A nanobody against the bacterial CRISPR-associated endoribonuclease Cas2

The starting design is a 116-residue nanobody (VHH) that meets Cas2 with its three CDR loops and part of its framework. All structures and outcomes here are predictions from a structural model, plausible but not verified by measurement.

Target sequence: MIFGGMRSMWILVMFDLPVDTPEAKAAYREFHDFLLDEGYLMLQYSVYARPCASEEVLDVHESRAEKRLPDDGQVRILKFTDSQYARMKTFYGKIRGPTEKAPDQLTFL

Starting nanobody: QVQLVESGGGLVQPGGRLRLSCAASGFTSGPQWMQWYRQSPGTERELVAAISLRTGIPDYGDSVKGRFTISRDNAKTTVYLEMNSLKPEDTATYYCSAVNPAGLYWGRGTQVTVSS

Folding the sequences together gives this model.
Amino acid sequence: MIFGGMRSMWILVMFDLPVDTPEAKAAYREFHDFLLDEGYLMLQYSVYARPCASEEVLDVHESRAEKRLPDDGQVRILKFTDSQYARMKTFYGKIRGPTEKAPDQLTFL
Amino acid sequence: QVQLVESGGGLVQPGGRLRLSCAASGFTSGPQWMQWYRQSPGTERELVAAISLRTGIPDYGDSVKGRFTISRDNAKTTVYLEMNSLKPEDTATYYCSAVNPAGLYWGRGTQVTVSS
């Protein structure tokens, strides 16, 4: 594939990694730190996105992420456009009612 | 309200230079990337340069690489675009953009005209 060429693109990295042992938590932290150091912004826990000014920059960041994948768990990588990012909808407390509570935060982050 | 204010546009000769500024305000959670786009009549908006406010890492579009430099002043939540070796093809409205997890935000634009 050749993505859109003339428009800025985004790379999105989503993951579900184990955090049940000290080693697993360290691997999670290392991948999290790697993504932030590469310029990704954290959209929510385990979901990171980075704008890329050119197809070359996008390809570099995709390759770097693939080379730094943790040994365990699942990682998904998706590429999309500026306009798709701008149209992203975010919801808080989607199910309404006095009994619903926000999900607990991940404590190791 | 989120506000992005561009300044520094104008008329310049080919080979000349300009410096654009974009000041961001009104964010509850500050922007993580700030960007410059441009658009000429009849064309799609093109990303020119972007910079991470977290890391300082810049990205450049191919048409401006080596000629333009983006920089940041995090204390003022402001980015600058130093534009050197300007060409008539650089004539466009330049828009500042900012990104955080909540969204993608735009300024009103500033005109740059490189006369031939």
């Amino acid at each position: 594939m050749i993505f859109g060429g003339m428009r800025s693109m985004w790379i999105l990295v989503m993951f579900d990694l184990p955090v049940d042992t000290p080693e697993a938590k360290a691997a999670y932290r290392e991948f999290h730190d790697f993504l932030l150091d590469e310029g990704y912004l954290m959209l929510q826990y385990s979901v990171y996105a980075r704008p890329c000014a050119s197809e070359e920059v996008l390809d570099v960041h995709e390759s770097r992420a693939e080379k730094r994948l943790p040994d365990d768990g699942q990682v998904r990588i998706l590429k999309f456009t500026d306009s798709q990012y701008a149209r992203m909808k975010t919801f808080y407390g989607k199910i309404r009612g006095p009994t619903e509570k926000a999900p607990d935060q991940l404590t190791f982050l | 309200q989120v506000q992005l204010v561009e300044s520094g546009g104008g008329l310049v000769q080919p080979g000349g230079r300009l410096r654009l500024s974009c000041a961001a305000s009104g964010f509850t959670s500050g922007p993580q990337w700030m960007q410059w786009y441009r658009q000429s009549p009849g064309t799609e908006r093109e990303l020119v340069a972007a910079i991470s406010l977290r890391t300082g890492i810049p990205d450049y579009g191919d048409s401006v690489k080596g000629r333009f430099t983006i920089s940041r002043d995090n204390a003022k939540t402001t980015v600058y675009l130093e534009m050197n070796s300007l060409k008539p093809e650089d004539t466009a409205t330049y828009y500042c953009s900012a990104v955080n997890p909540a969204g993608l935000y735009w300024g009103r634009g500033t005109q740059v005209t490189v006369s031939s």

Numbering runs sequentially along each chain and follows no antibody scheme. In CDR1, Trp33 hydrogen-bonds to the backbone of target Gly39 and lies against target Leu41, Arg50 and Pro51. In CDR2, Arg54 and Asp59 form salt bridges with target Asp37 and Arg50, respectively. In CDR3, Val99, Pro101 and Leu104 cover a largely nonpolar patch made of target Trp10, Leu43, Tyr85 and Ala86. Framework Tyr37 hydrogen-bonds to target Asp82.

Every mutation below is in the nanobody, and each candidate is built from and compared with the working design, the best obtained up to that point.

1. It seems from the model that the Thr55→Asn variant binds Cas2 less strongly than the starting design. Thr55, in CDR2, rests against target Asp37. Asn hydrogen-bonds to that residue's backbone instead, and the nanobody changes position. The new bond may not repay the loss of threonine's fit, and Thr55 stays.

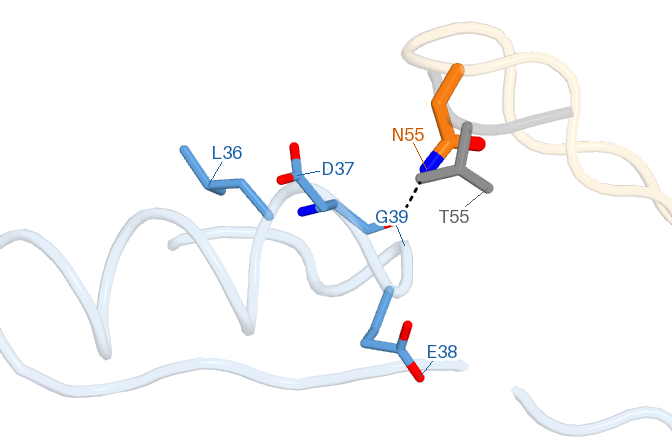
Thr55→Asn near target Leu36, Asp37, Glu38 and Gly39, with the old side chain gray, the new one orange and target residues blue. Throughout, dashed lines are the polar contacts of just the one model drawn; the text goes by what most predictions agree on, which may be fewer bonds.

2. Gln32→Glu + Ala102→Tyr leaves the nanobody a stronger predicted binder. In CDR1, Glu32 touches target Leu41 as Gln did. In CDR3, Ala102 has no regular partner, and Tyr only grazes target Tyr92. The salt bridge from Arg54 to target Asp37 is lost. These contacts do not explain the gain, and neither mutation can be credited alone. Both enter the working design.

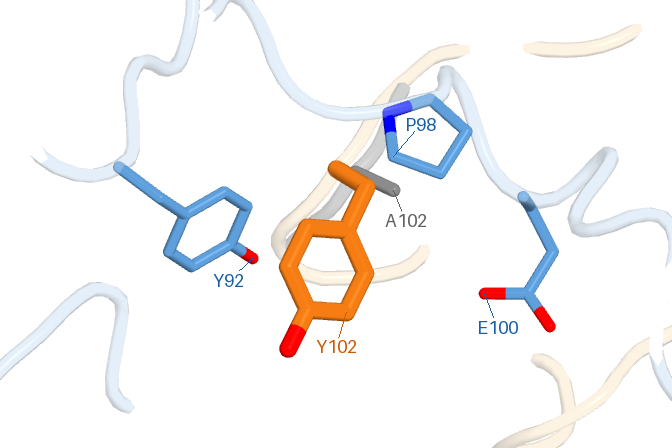
Ala102→Tyr near target Tyr92, Pro98 and Glu100, with the old binder superposed on the new pose.

3. The model says Ser29→Ala leaves the interface about as strong as before. Neither side chain at this CDR1 position makes lasting contact with Cas2, so the hydroxyl is probably dispensable. The working design keeps Ser29.

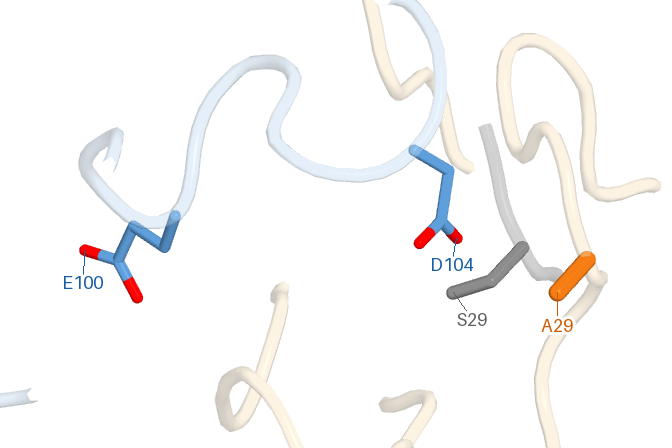
Ser29→Ala with target Glu100 and Asp104.

4. Trp33→His + Ile57→Gln is a large predicted loss for binding, and the model cannot place the candidate reliably. Trp33 bonds to the backbone of target Gly39 and covers target Arg50 and Pro51, while Ile57 in CDR2 touches target Glu38. Histidine offers a much smaller ring and glutamine a more polar surface, so either could be responsible. Neither is kept.

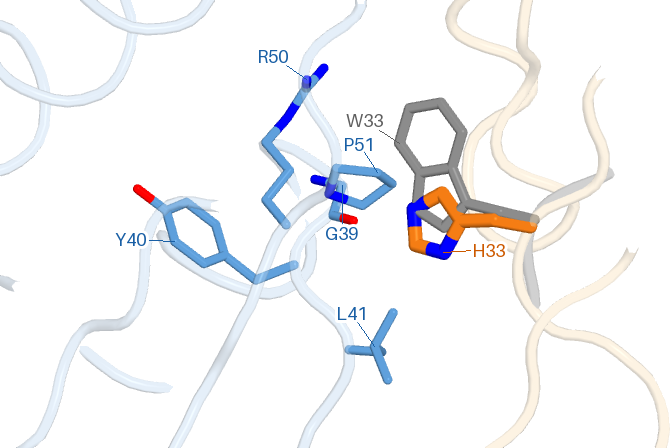
Trp33→His near target Gly39, Leu41, Arg50 and Pro51, with the variant superposed on the earlier design's pose.

5. The model suggests that Asp59→Gly leaves affinity far lower than before, with no dependable binding position. Asp59 pairs with target Arg50, hydrogen-bonds to the backbone of target Ala53 and touches target Val57. Glycine has no side chain to do any of this, which likely removes an anchor. Asp59 stays.

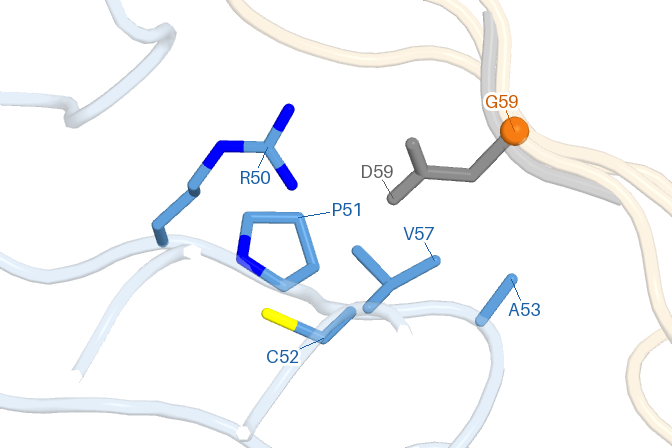
Asp59→Gly near target Arg50, Ala53 and Val57, with the variant overlaid on the earlier design's pose.

6. It seems that the Asn100→Lys variant, as modelled, binds more strongly than the working design. This CDR3 position bonds to target Tyr85 through its backbone, both before and after. Elsewhere, Arg54 regains its salt bridge to target Asp37, and Tyr102 settles against target Glu100. The lysine side chain has no partner of its own, so the benefit may be indirect. Lys100 joins the working design.

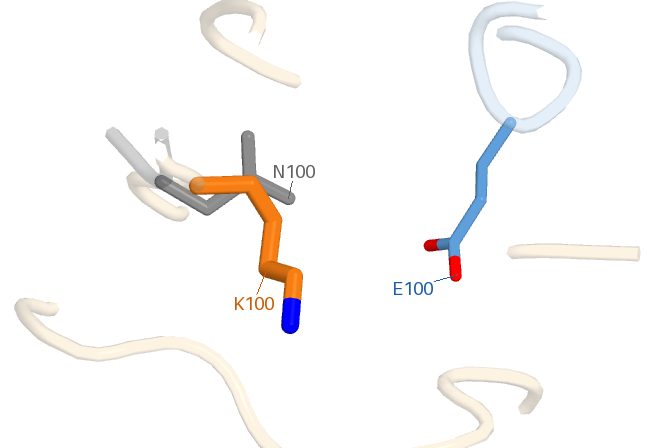
Asn100→Lys with target Glu100.

7. Arg54→Lys is expected to leave the nanobody a weaker binder. Arg54 lies along target Leu36, hydrogen-bonds to its backbone and pairs with target Asp37. Lysine keeps the charge but sustains none of these contacts. The site probably needs the reach and multiple hydrogen-bond donors of the guanidinium group, and Arg54 is retained.

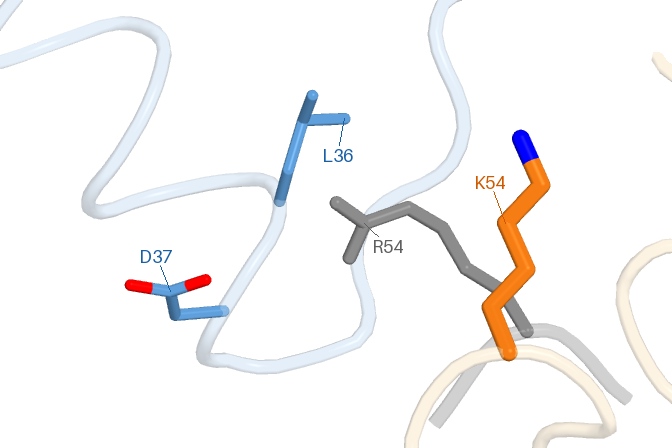
Arg54→Lys beside target Leu36 and Asp37.

8. The model says Tyr102→Arg weakens the interface. Tyr102 lies against target Thr90, Thr99 and Glu100. Arginine gives these up to touch and hydrogen-bond with target Tyr92, and the nanobody sits differently. A long, charged side chain may suit this edge of the site poorly despite the new bond. The mutation is dropped.

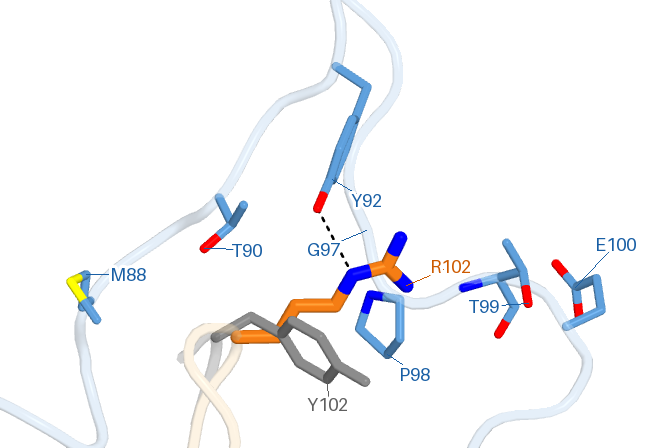
Tyr102→Arg near target Thr90, Tyr92, Thr99 and Glu100.

9. Pro101→Val is predicted to be roughly binding-neutral. Pro101, in CDR3, touches target Leu41 and Leu43, and its backbone bonds to target Tyr85. Valine loses only the Leu41 contact, while neighbouring Tyr102 gains a hydrogen bond to target Tyr92. Another compact nonpolar residue apparently serves here, but with no clear gain Pro101 stays.

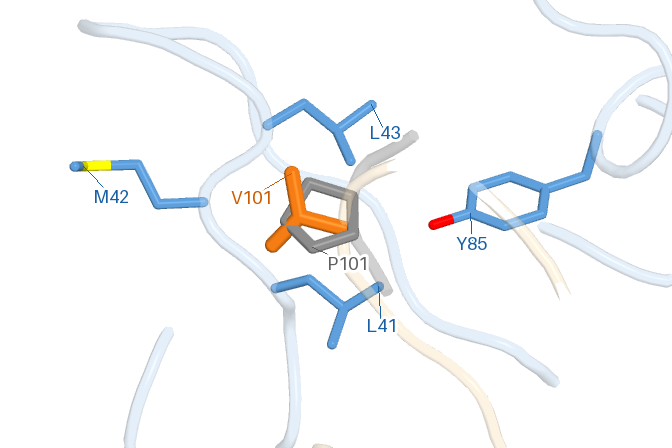
Pro101→Val near target Leu41, Met42, Leu43 and Tyr85.

10. The model suggests that Trp33→Tyr + Arg54→Asn leaves affinity much lower, and it finds no convincing arrangement for the complex. Tyrosine is aromatic but may not reproduce the indole's bond to target Gly39 or its coverage of target Arg50 and Pro51. Asparagine is neutral and probably too short for arginine's contacts with target Leu36 and Asp37. The two effects cannot be separated, and both mutations are discarded.

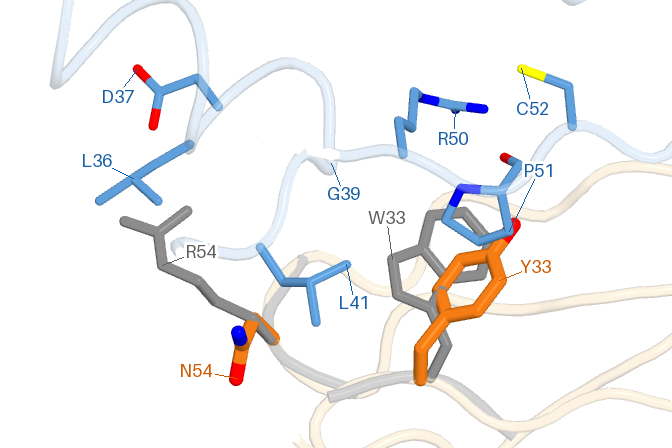
Trp33→Tyr + Arg54→Asn near target Leu36, Asp37, Gly39, Arg50 and Pro51, with the variant superposed on the earlier design's pose.

11. It seems from the prediction that the Lys100→Asn + Tyr102→Ile variant binds less strongly than the working design. The backbone bond from position 100 to target Tyr85 survives. Ile102 touches target Pro98 in place of Thr90, Thr99 and Glu100, and Pro101 picks up target Met42. Arg54 loses its salt bridge to target Asp37. Undoing the favorable Lys100 mutation could account for the decline, so isoleucine's own effect is unclear. Neither change is adopted.

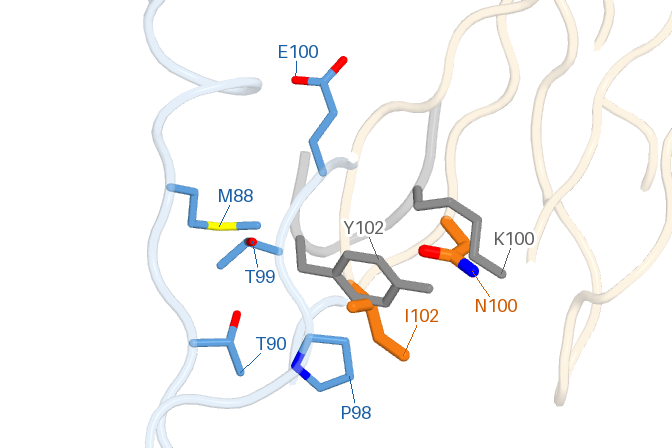
Lys100→Asn + Tyr102→Ile near target Thr90, Pro98, Thr99 and Glu100.

12. Pro101→Ser + Tyr105→Arg leaves the nanobody a much weaker binder in the model. Ser101 still touches target Leu43 but loses target Leu41 and the backbone bond to target Tyr85, a bond that valine preserved. Position 105 has no persistent partner on Cas2 as either residue. The nanobody moves, and Tyr102 leaves target Glu100. Serine may be too polar for this patch, or Arg105 may disturb CDR3. The working design is unchanged.

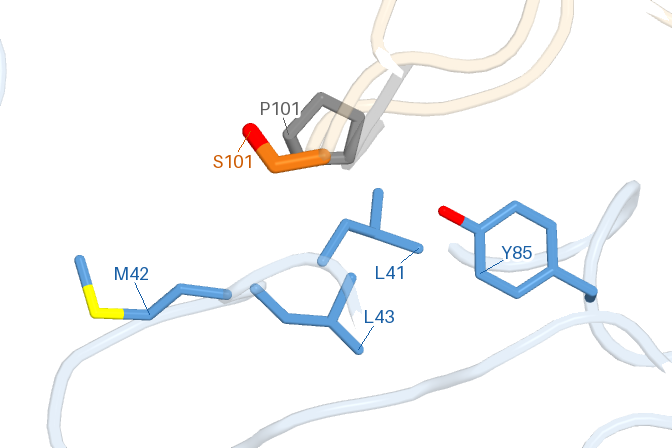
Pro101→Ser near target Leu41, Met42, Leu43 and Tyr85.

13. The model says Phe27→Ser greatly weakens the interface. Phe27, in CDR1, only brushes target Glu100, and serine loses even that. The nanobody repositions, and Tyr102 also parts from target Glu100. Such slight direct contact hardly explains the loss, so the phenyl ring may instead support the nanobody's own loops. Phe27 is kept.

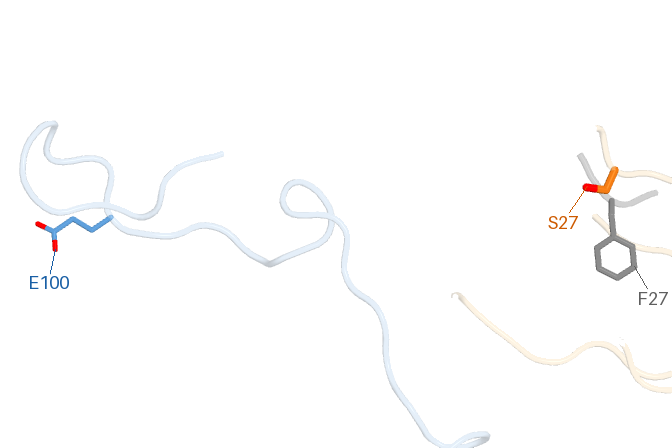
Phe27→Ser with target Glu100.

14. Leu104→Pro is computed to be a major loss for binding, and the candidate's placement on Cas2 is uncertain. Leu104, in CDR3, lies against Tyr85 and Ala86 of a target helix. Proline is shorter and restricts the backbone, so it may both remove this nonpolar contact and distort the loop. Leu104 remains.

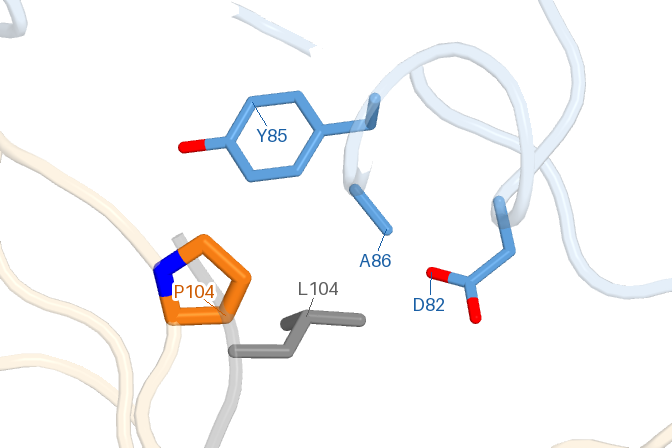
Leu104→Pro near target Asp82, Tyr85 and Ala86.

15. The model suggests that Arg54→Gly + Gly103→Leu leaves affinity far below that of the working design, with no trustworthy docked structure. Gly54 lacks the side chain that reaches target Leu36 and Asp37. Gly103, in CDR3, just skims target Tyr85, and leucine there could crowd the interface or strain the loop. Their shares of the loss are unknown, and neither is carried forward.

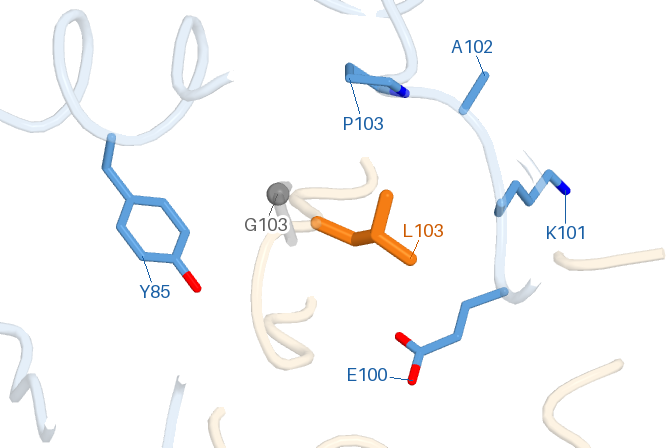
Gly103→Leu near target Tyr85, Glu100, Lys101, Ala102 and Pro103.

16. It seems that the Phe27→Tyr variant, as computed, binds far less strongly than the working design. The light touch on target Glu100 disappears, as do the contact of Tyr102 with that residue and the salt bridge from Arg54 to target Asp37. Since serine also fares badly, the position may need a ring that is wholly nonpolar, perhaps to fit within the nanobody. Phe27 stays.

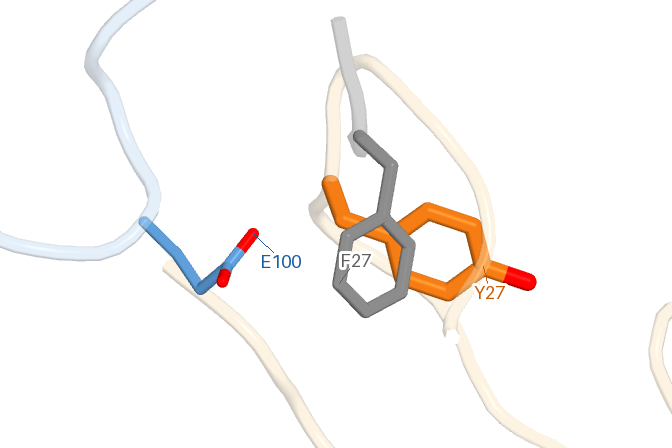
Phe27→Tyr with target Glu100.

17. Asp59→Tyr leaves the nanobody a far weaker predicted binder, with no well-defined position on Cas2. The bulky, neutral ring cannot form the salt bridge to target Arg50 and may not fit among target Cys52, Ala53 and Val57. Together with the glycine result, this points to a need for the compact carboxylate. Asp59 is retained.

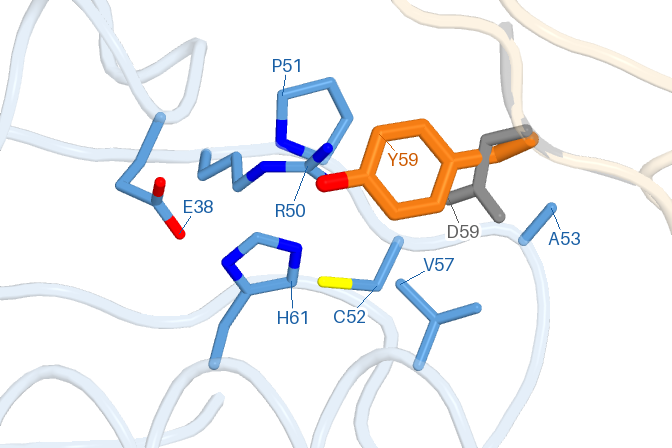
Asp59→Tyr near target Arg50, Cys52, Ala53 and Val57, with the variant overlaid on the earlier design's pose.

18. The model says Tyr102→Asn strengthens the interface. Asparagine trades the ring's contacts with target Thr90, Thr99 and Glu100 for faint ones with target Thr90 and Tyr92. The nanobody adjusts its position, and framework Glu44 gains a hydrogen bond to the backbone of target Gly5. A small, neutral, polar residue may therefore help by allowing a better fit elsewhere. Asn102 enters the working design.

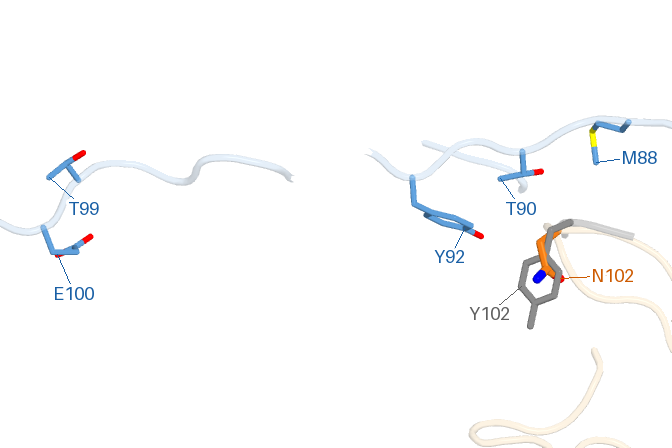
Tyr102→Asn near target Thr90, Tyr92, Thr99 and Glu100.

The best design overall is candidate 18, which differs from the start by Gln32→Glu + Asn100→Lys + Ala102→Asn. It is predicted to bind far better than the starting design, and its interface is modelled with confidence.

Final nanobody: QVQLVESGGGLVQPGGRLRLSCAASGFTSGPEWMQWYRQSPGTERELVAAISLRTGIPDYGDSVKGRFTISRDNAKTTVYLEMNSLKPEDTATYYCSAVKPNGLYWGRGTQVTVSS

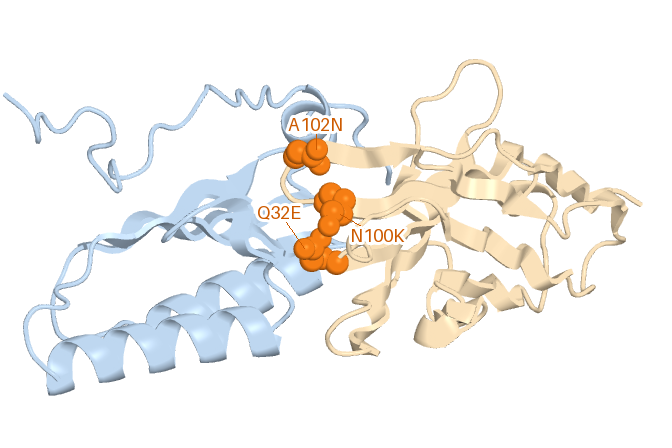
The whole final complex, with the target pale blue, the nanobody pale orange and the side chains that differ from the start as orange spheres.

Against Cas2, the predictions favor a polar anchor beside a nonpolar patch. Asp59 supplies a short, acidic side chain for target Arg50 and the backbone of target Ala53. Trp33 supplies a broad ring that also bonds to target Gly39, although its replacements were tested only alongside other mutations. Val99, Pro101 and Leu104 provide nonpolar cover for target Trp10, Leu41, Leu43, Tyr85 and Ala86, with valine tolerated at 101. Arginine is preferred to lysine at 54, even though the final model shows only its contact with target Leu36, and threonine is preferred to asparagine at 55. In the framework, Tyr37, Glu44 and Lys65 make polar links to target Asp82, Gly5 and Glu56, respectively, but were not varied.

The predictions also favor Phe27, Lys100 and Asn102, which seem to act indirectly. Glu32 is retained, but its own contribution is unknown. The model argues against losing the carboxylate at 59, adding a hydroxyl or removing the ring at 27, and placing proline at 104 or arginine at 102. Neither a conservative substitution nor an extra hydrogen bond is enough by itself to preserve predicted binding.